# Changing a nanobody against a DUF1330 domain-containing protein

The target is a DUF1330 domain-containing protein from Alphaproteobacteria: MFQMLTCFNLKRGVGLEEFGAALESFISHLRETGLALGGSGVKRRCVETHLDTDRERGHEFFFVMDFRDKAQSDAAFDYLKARTPEGFRRHRAVFSRVRDQVFICWQDA

The starting nanobody, numbered sequentially rather than by an antibody scheme, is: QVQLVESGGGLVQVGGSLRLSCVVSGSVSDILSIGWYRQAPGKRREMVADIFMGYIIDYAGSVKGRFTISRDNAKKTSYLQMNNVKPEDTGVYYCRLNARRTYWGQGTQVTVSS

Predicted starting complex, target first:
Amino acid sequence: MFQMLTCFNLKRGVGLEEFGAALESFISHLRETGLALGGSGVKRRCVETHLDTDRERGHEFFFVMDFRDKAQSDAAFDYLKARTPEGFRRHRAVFSRVRDQVFICWQDA
Amino acid sequence: QVQLVESGGGLVQVGGSLRLSCVVSGSVSDILSIGWYRQAPGKRREMVADIFMGYIIDYAGSVKGRFTISRDNAKKTSYLQMNNVKPEDTGVYYCRLNARRTYWGQGTQVTVSS
Repeated sequence: MFQMLTCFNLKRGVGLEEFGAALESFISHLRETGLALGGSGVKRRCVETHLDTDRERGHEFFFVMDFRDKAQSDAAFDYLKARTPEGFRRHRAVFSRVRDQVFICWQDA
Repeated sequence: QVQLVESGGGLVQVGGSLRLSCVVSGSVSDILSIGWYRQAPGKRREMVADIFMGYIIDYAGSVKGRFTISRDNAKKTSYLQMNNVKPEDTGVYYCRLNARRTYWGQGTQVTVSS
């Protein structure tokens, strides 16, 4: 499995429910086209725990994309780069609402 | 071999304008983003403007409305148009290209004089 964490903040004025709907539409589209296994949905950082030890990351929100392997993630990137209308619209709907995005990818060791 | 070469820096008066250019030489596939960062003496390098996936544009709050990032794909060049510059815009401006690897230019100095 290949997974990608997206760390981000919402732009001013963007509601969480509005963003969550856009993200679910995007994840569902990639899943339905065979370009992803799915994703986590939007998660909020919980700093009121001693288990959150990072003092450098300023991101409030996160989501994880799940891919079968790196090749599927590469195919998803190529698909989005080609700007096919349904992919382009959904990708833009998500990423036009965020700022400070950082991506971290991993696979089985 | 991929190289990023910035140009257009120099001395500019407060309220003036300056246009920075970043030429990408070499062959680069799978570009995720191209953007501009800056560093003032004794400070961390910070994002100024970025173009993600060719169409998602983001700006630092301090430059929004004054700076514009653009790209000319035919010339493999990214531009930063700096309008209404302020003393706090002084620093070294770096082009960053994020692909399978992250590439940085050597930087171009911008100095805003009062």

All structures and outcomes here are computed predictions, and none has been checked by experiment.

What does L32M+G54L do to the starting nanobody? It comes out behind in the prediction. Originally, binder Leu32 in CDR1 rests against target Phe77 and Phe103, while binder Gly54 in CDR2 makes a backbone hydrogen bond to target Arg83. The variant cannot be placed reliably, so its contacts offer no explanation. The starting design remains the template on which changes are made.

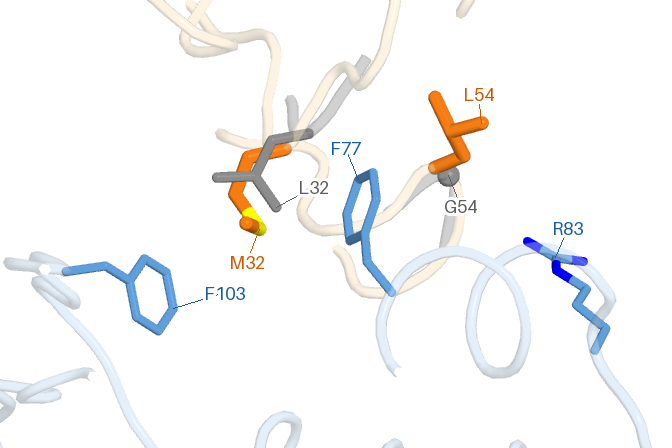
L32M+G54L near target Phe77, Arg83 and Phe103, with old side chains in gray, new ones in orange and target residues in blue. Here and below, any dashes link polar atoms that lie close in one sampled model; the text goes by what most predictions agree on, which may be fewer bonds.

How does Y55K+D58P fare? Predicted affinity is about the same, and the template stays. Binder Tyr55 lies against target Arg83, Phe88 and Arg92 and hydrogen bonds to His91, while binder Asp58 sits near the like-charged target Asp100. The variant docks differently, with its Lys55 on target Val47 and Glu48 and its Pro58 on target Glu48, Thr49 and His50, so this step says little about the original site.

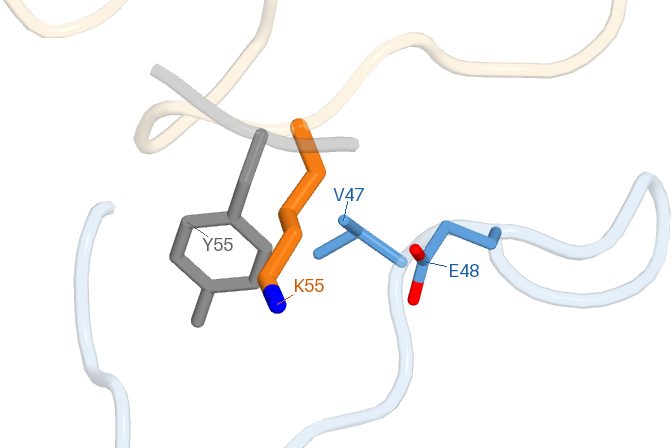
Y55K beside target Val47 and Glu48, with the old binder laid onto the new pose.

What happens with Y55D+I57Y? Predicted affinity rises, and this becomes the template. Binder Asp55 gives up the tyrosine's hydrogen bond to target His91 but forms salt bridges with Arg83 and Arg92, plus a backbone hydrogen bond to Arg92. Binder Tyr57 makes a backbone hydrogen bond to target Lys11, which the isoleucine only grazed. An acid beside two arginines is a plausible source of the gain, though the changes are not tested separately.

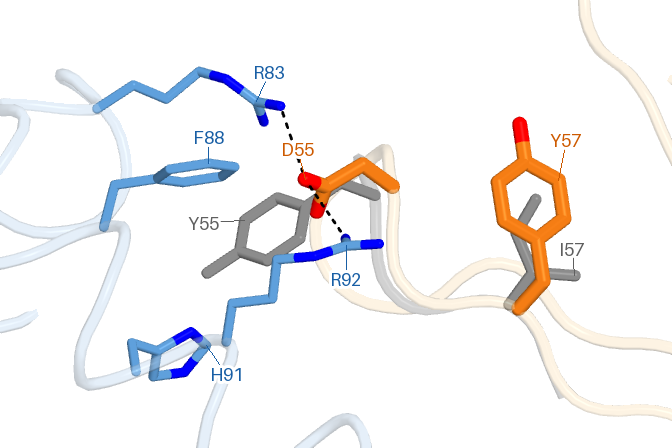
Y55D+I57Y with target Arg83, Phe88, His91 and Arg92.

What about D30F, in CDR1? It is expected to enhance affinity and is carried forward. Binder Asp30 touches target Phe77 and forms a salt bridge with Lys81, but also sits near the negative Asp78. The phenylalanine lies against both Phe77 and Lys81, suggesting that nonpolar contact and less repulsion outweigh the lost salt bridge. Elsewhere, binder Ile56 gains contact with target Ser96, and binder Arg100 is no longer close to the like-charged target Lys70.

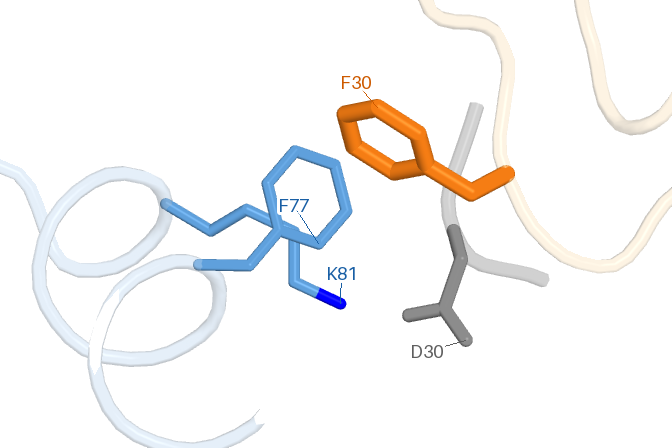
D30F with target Phe77 and Lys81.

Does the neighboring change I31V matter? The variant is predicted to bind more weakly, so binder Ile31 stays. Neither side chain makes lasting contact with the target, yet binder Asp55 loses its salt bridge to target Arg92, and binder Asp58 loses contact with target Arg99. The effect may be indirect, perhaps through the way the loops are supported.

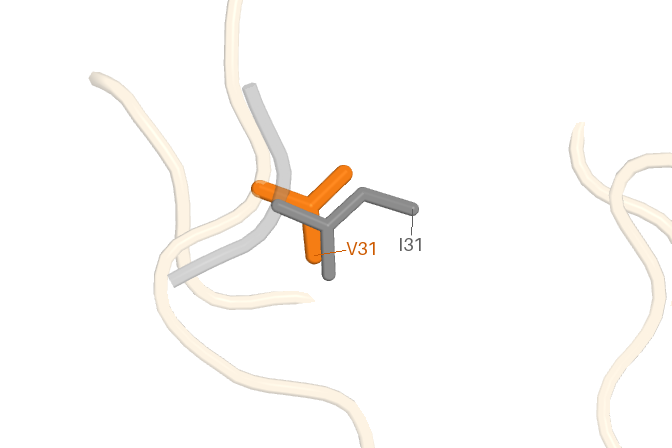
I31V, with no target residue near enough to draw.

Where does M53F+G54L lead? It comes out far ahead in the prediction and becomes the template. Binder Met53 touches target His91 and makes a backbone hydrogen bond to Arg83, whereas the phenylalanine nestles against Phe77, Leu80, Lys81 and His91. Binder Gly54 only brushes target Arg83, but the leucine meets Leu80, Arg83, Phe88 and His91 and adds a backbone hydrogen bond to Arg92.

The pair seems to fill a largely nonpolar patch, outweighing contacts lost by binder Phe30, Leu32 and Asp55. Neither change can take sole credit, and G54L was also part of the earlier setback with L32M, so its company matters.

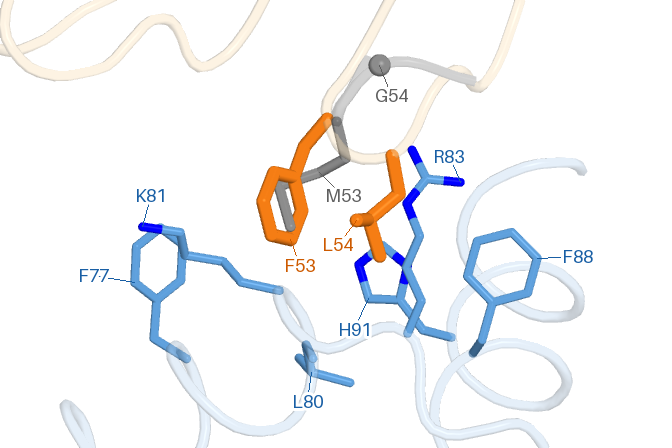
M53F+G54L with target Phe77, Leu80, Lys81, Arg83, Phe88 and His91.

What is the effect of L32Y+Y57A? Predicted affinity falls sharply, and the template is kept. Binder Leu32 touches target Phe103, while the larger tyrosine finds no stable contact. Binder Ala57 makes a backbone hydrogen bond to target Lys11, which Tyr57 hardly reaches in this template, but binder Asp55 loses its backbone bond to target Arg92. A poor fit at position 32 is one possible cause.

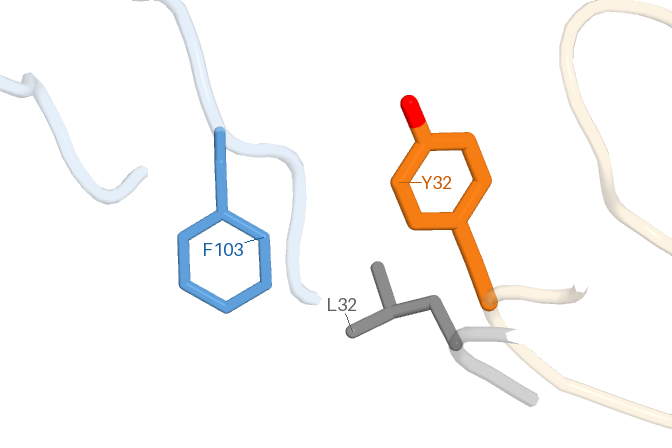
L32Y with target Phe103.

How does F52S+L54M compare? It is predicted to bind much more weakly and is set aside. Binder Phe52 lies against target Phe95, Gln101 and Phe103, and serine holds none of these contacts. Binder Phe53 also slips off target Leu80 and His91, despite some new contacts nearby. Since binder Met54 keeps all of the leucine's partners, the missing aromatic ring is the likelier cause.

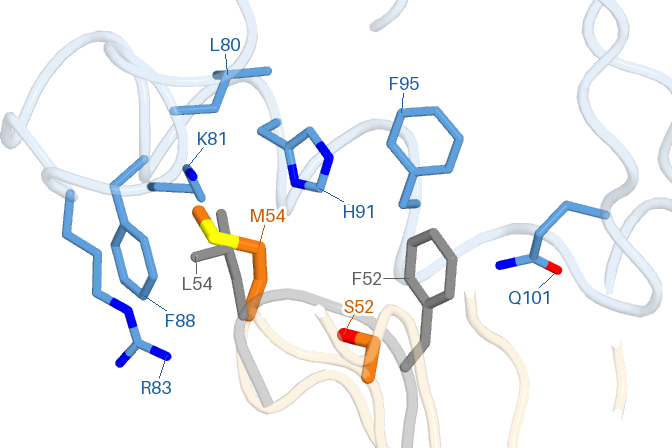
F52S+L54M with target Leu80, Lys81, Arg83, Phe88, His91, Phe95 and Gln101.

What comes of D55Q+D58E? This step lands far behind in the prediction. In the template, which stays, binder Asp55 forms a salt bridge with target Arg83, and binder Asp58 now pairs with target Lys11 and Arg99. Glutamine removes one charge and glutamate extends the other, which could disturb these pairings, but the variant's placement is too uncertain to tell.

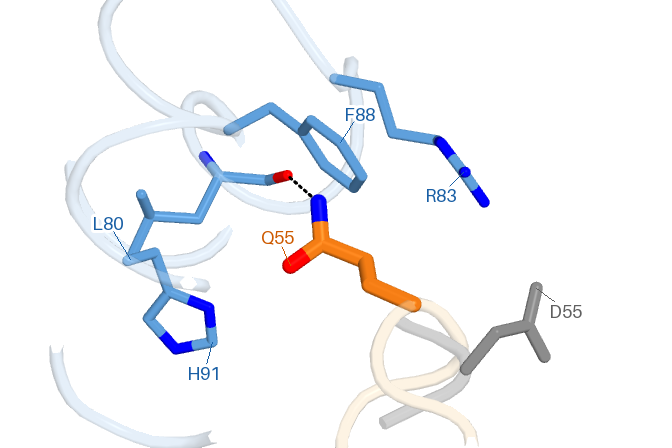
D55Q with target Leu80, Arg83, Phe88 and His91.

And D55Y+D58N, at the same positions? It is expected to reduce affinity greatly, so both aspartates stay. Binder Tyr55 contacts target Phe88, His91, Arg92 and Phe95, and binder Asn58 hydrogen bonds to target Gln101, but the salt bridges at both positions vanish. The pose shifts too, separating binder Phe30 from target Phe77 and binder Phe52 from target Phe95. The new neutral contacts apparently fail to compensate.

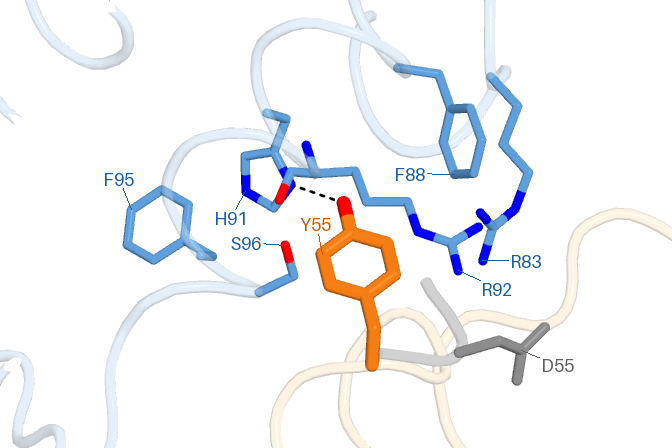
D55Y with target Arg83, Phe88, His91, Arg92, Phe95 and Ser96.

What does F30E+L54Y bring? Predicted affinity drops steeply, leaving the template unchanged. Binder Glu30 still touches target Phe77, as the phenylalanine does, but binder Tyr54 merely skims target Lys81 and loses the leucine's contacts. Tyrosine may be too bulky for that spot, and an acid at position 30 may add to the cost.

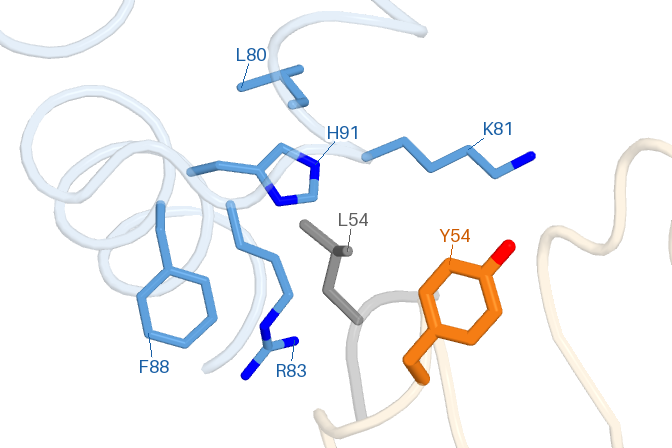
L54Y with target Leu80, Lys81, Arg83, Phe88 and His91.

How does the template respond to Y57R+D58G? The variant comes out far behind in the prediction and is dropped. Binder position 57 scarcely reaches target Lys11 with either side chain. Binder Gly58, however, loses the salt bridges to target Lys11 and Arg99, and binder Asp55 loses its backbone bond to target Arg92. Removing an acid while adding a positive charge probably suits this basic patch poorly.

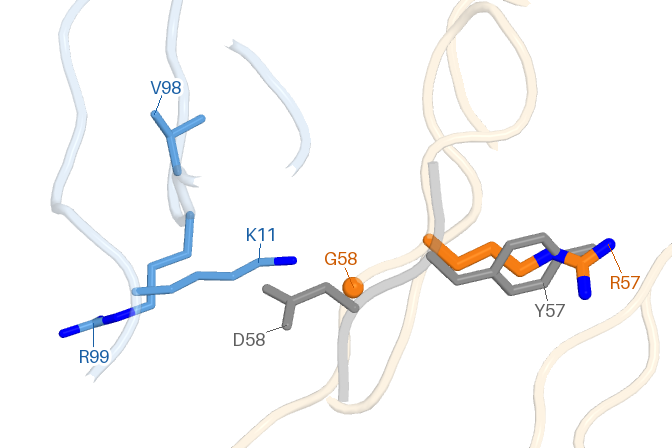
Y57R+D58G with target Lys11, Val98 and Arg99.

What does D58W do by itself? It is predicted to bind far more weakly, so binder Asp58 stays. Tryptophan leans on target Arg99 but cannot replace the salt bridges to Arg99 and Lys11, and binder Arg71 ends up near the like-charged target Arg83. As a lone change, this is the clearest sign that position 58 favors a small acid over a large ring.

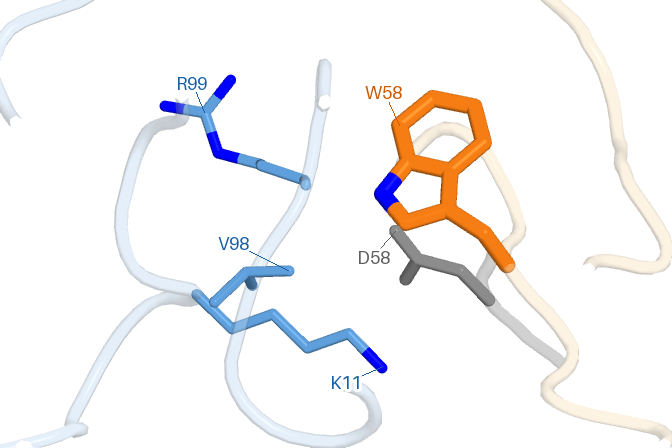
D58W with target Lys11, Val98 and Arg99.

What follows from L54V+I56L? Predicted affinity falls a long way, and neither change is kept. Binder Leu56 touches target Arg92, Phe95 and Ser96 just as the isoleucine does. Binder Val54 only grazes target Arg83, which suggests that valine is too short to reach the surface that leucine covers.

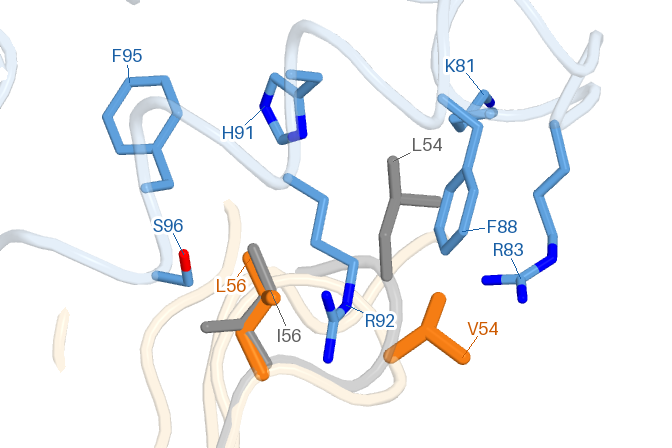
L54V+I56L with target Lys81, Arg83, Phe88, His91, Arg92, Phe95 and Ser96.

How does L54G+D58N turn out? A large loss of affinity is expected, and the template stands. Binder Gly54 keeps only a glancing contact with target Arg83, while binder Asn58 offers a hydrogen bond to target Lys11 in place of the salt bridges. Lost nonpolar contact and lost charge pairing could both contribute.

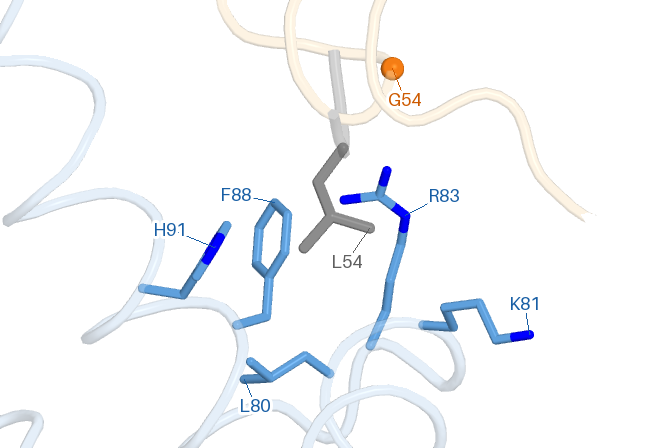
L54G with target Leu80, Lys81, Arg83, Phe88 and His91.

What is the result of F52N+D55M? It trails the template by a wide margin in the prediction and is discarded. The changes remove the binder's ring against target Phe95, Gln101 and Phe103 and its charge beside target Arg83. Either loss could matter, but there is no dependable model of the variant complex to show how.

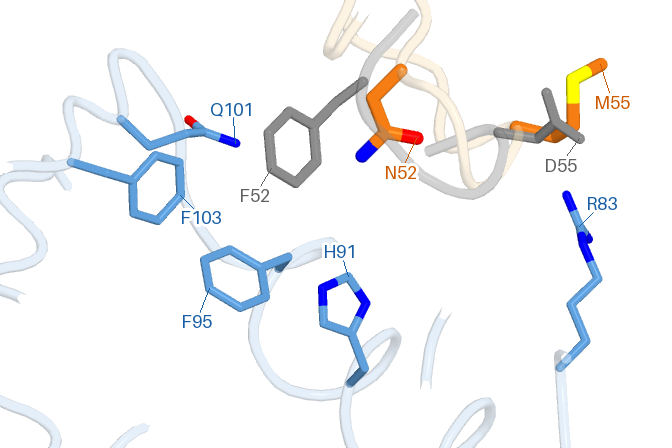
F52N+D55M laid onto the template's pose, with target Arg83, His91, Phe95, Gln101 and Phe103.

The best design overall carries D30F+M53F+G54L+Y55D+I57Y. Its interface is modelled with confidence, and it is predicted to bind much more tightly than the starting nanobody.

Its sequence is: QVQLVESGGGLVQVGGSLRLSCVVSGSVSFILSIGWYRQAPGKRREMVADIFFLDIYDYAGSVKGRFTISRDNAKKTSYLQMNNVKPEDTGVYYCRLNARRTYWGQGTQVTVSS

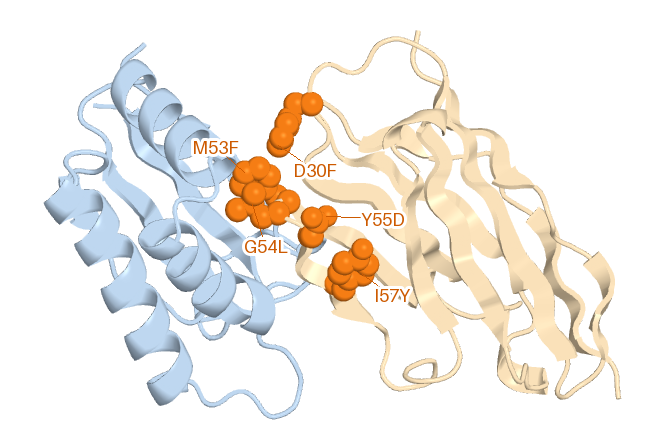
The whole final complex, with the target in pale blue, the binder in pale orange and side chains that differ from the start as orange spheres.

Against this target, the predictions favor a hydrophobic CDR2 core with well-placed acids. Binder Phe52 and Phe53 supply aromatic rings, the former against target Phe95 and Phe103 and the latter against Phe77, Leu80, Lys81 and His91. Binder Leu54 fits among target Leu80, Arg83, Phe88 and His91, and binder Ile56 covers target Arg92, Phe95 and Ser96. From CDR1, Phe30 and Leu32 add nonpolar contact with target Phe77 and Phe103, respectively. Binder Asp55 pairs with target Arg83, and binder Asp58 with target Lys11 and Arg99.

In the binder, the predictions argue against replacing either aspartate, putting a small polar residue at 52, using glycine, valine or tyrosine at 54, enlarging Leu32, returning an acid to 30 or trimming Ile31. Only positions 30, 31 and 58 are tested alone, so the other preferences are inferred from paired changes and their modelled contacts.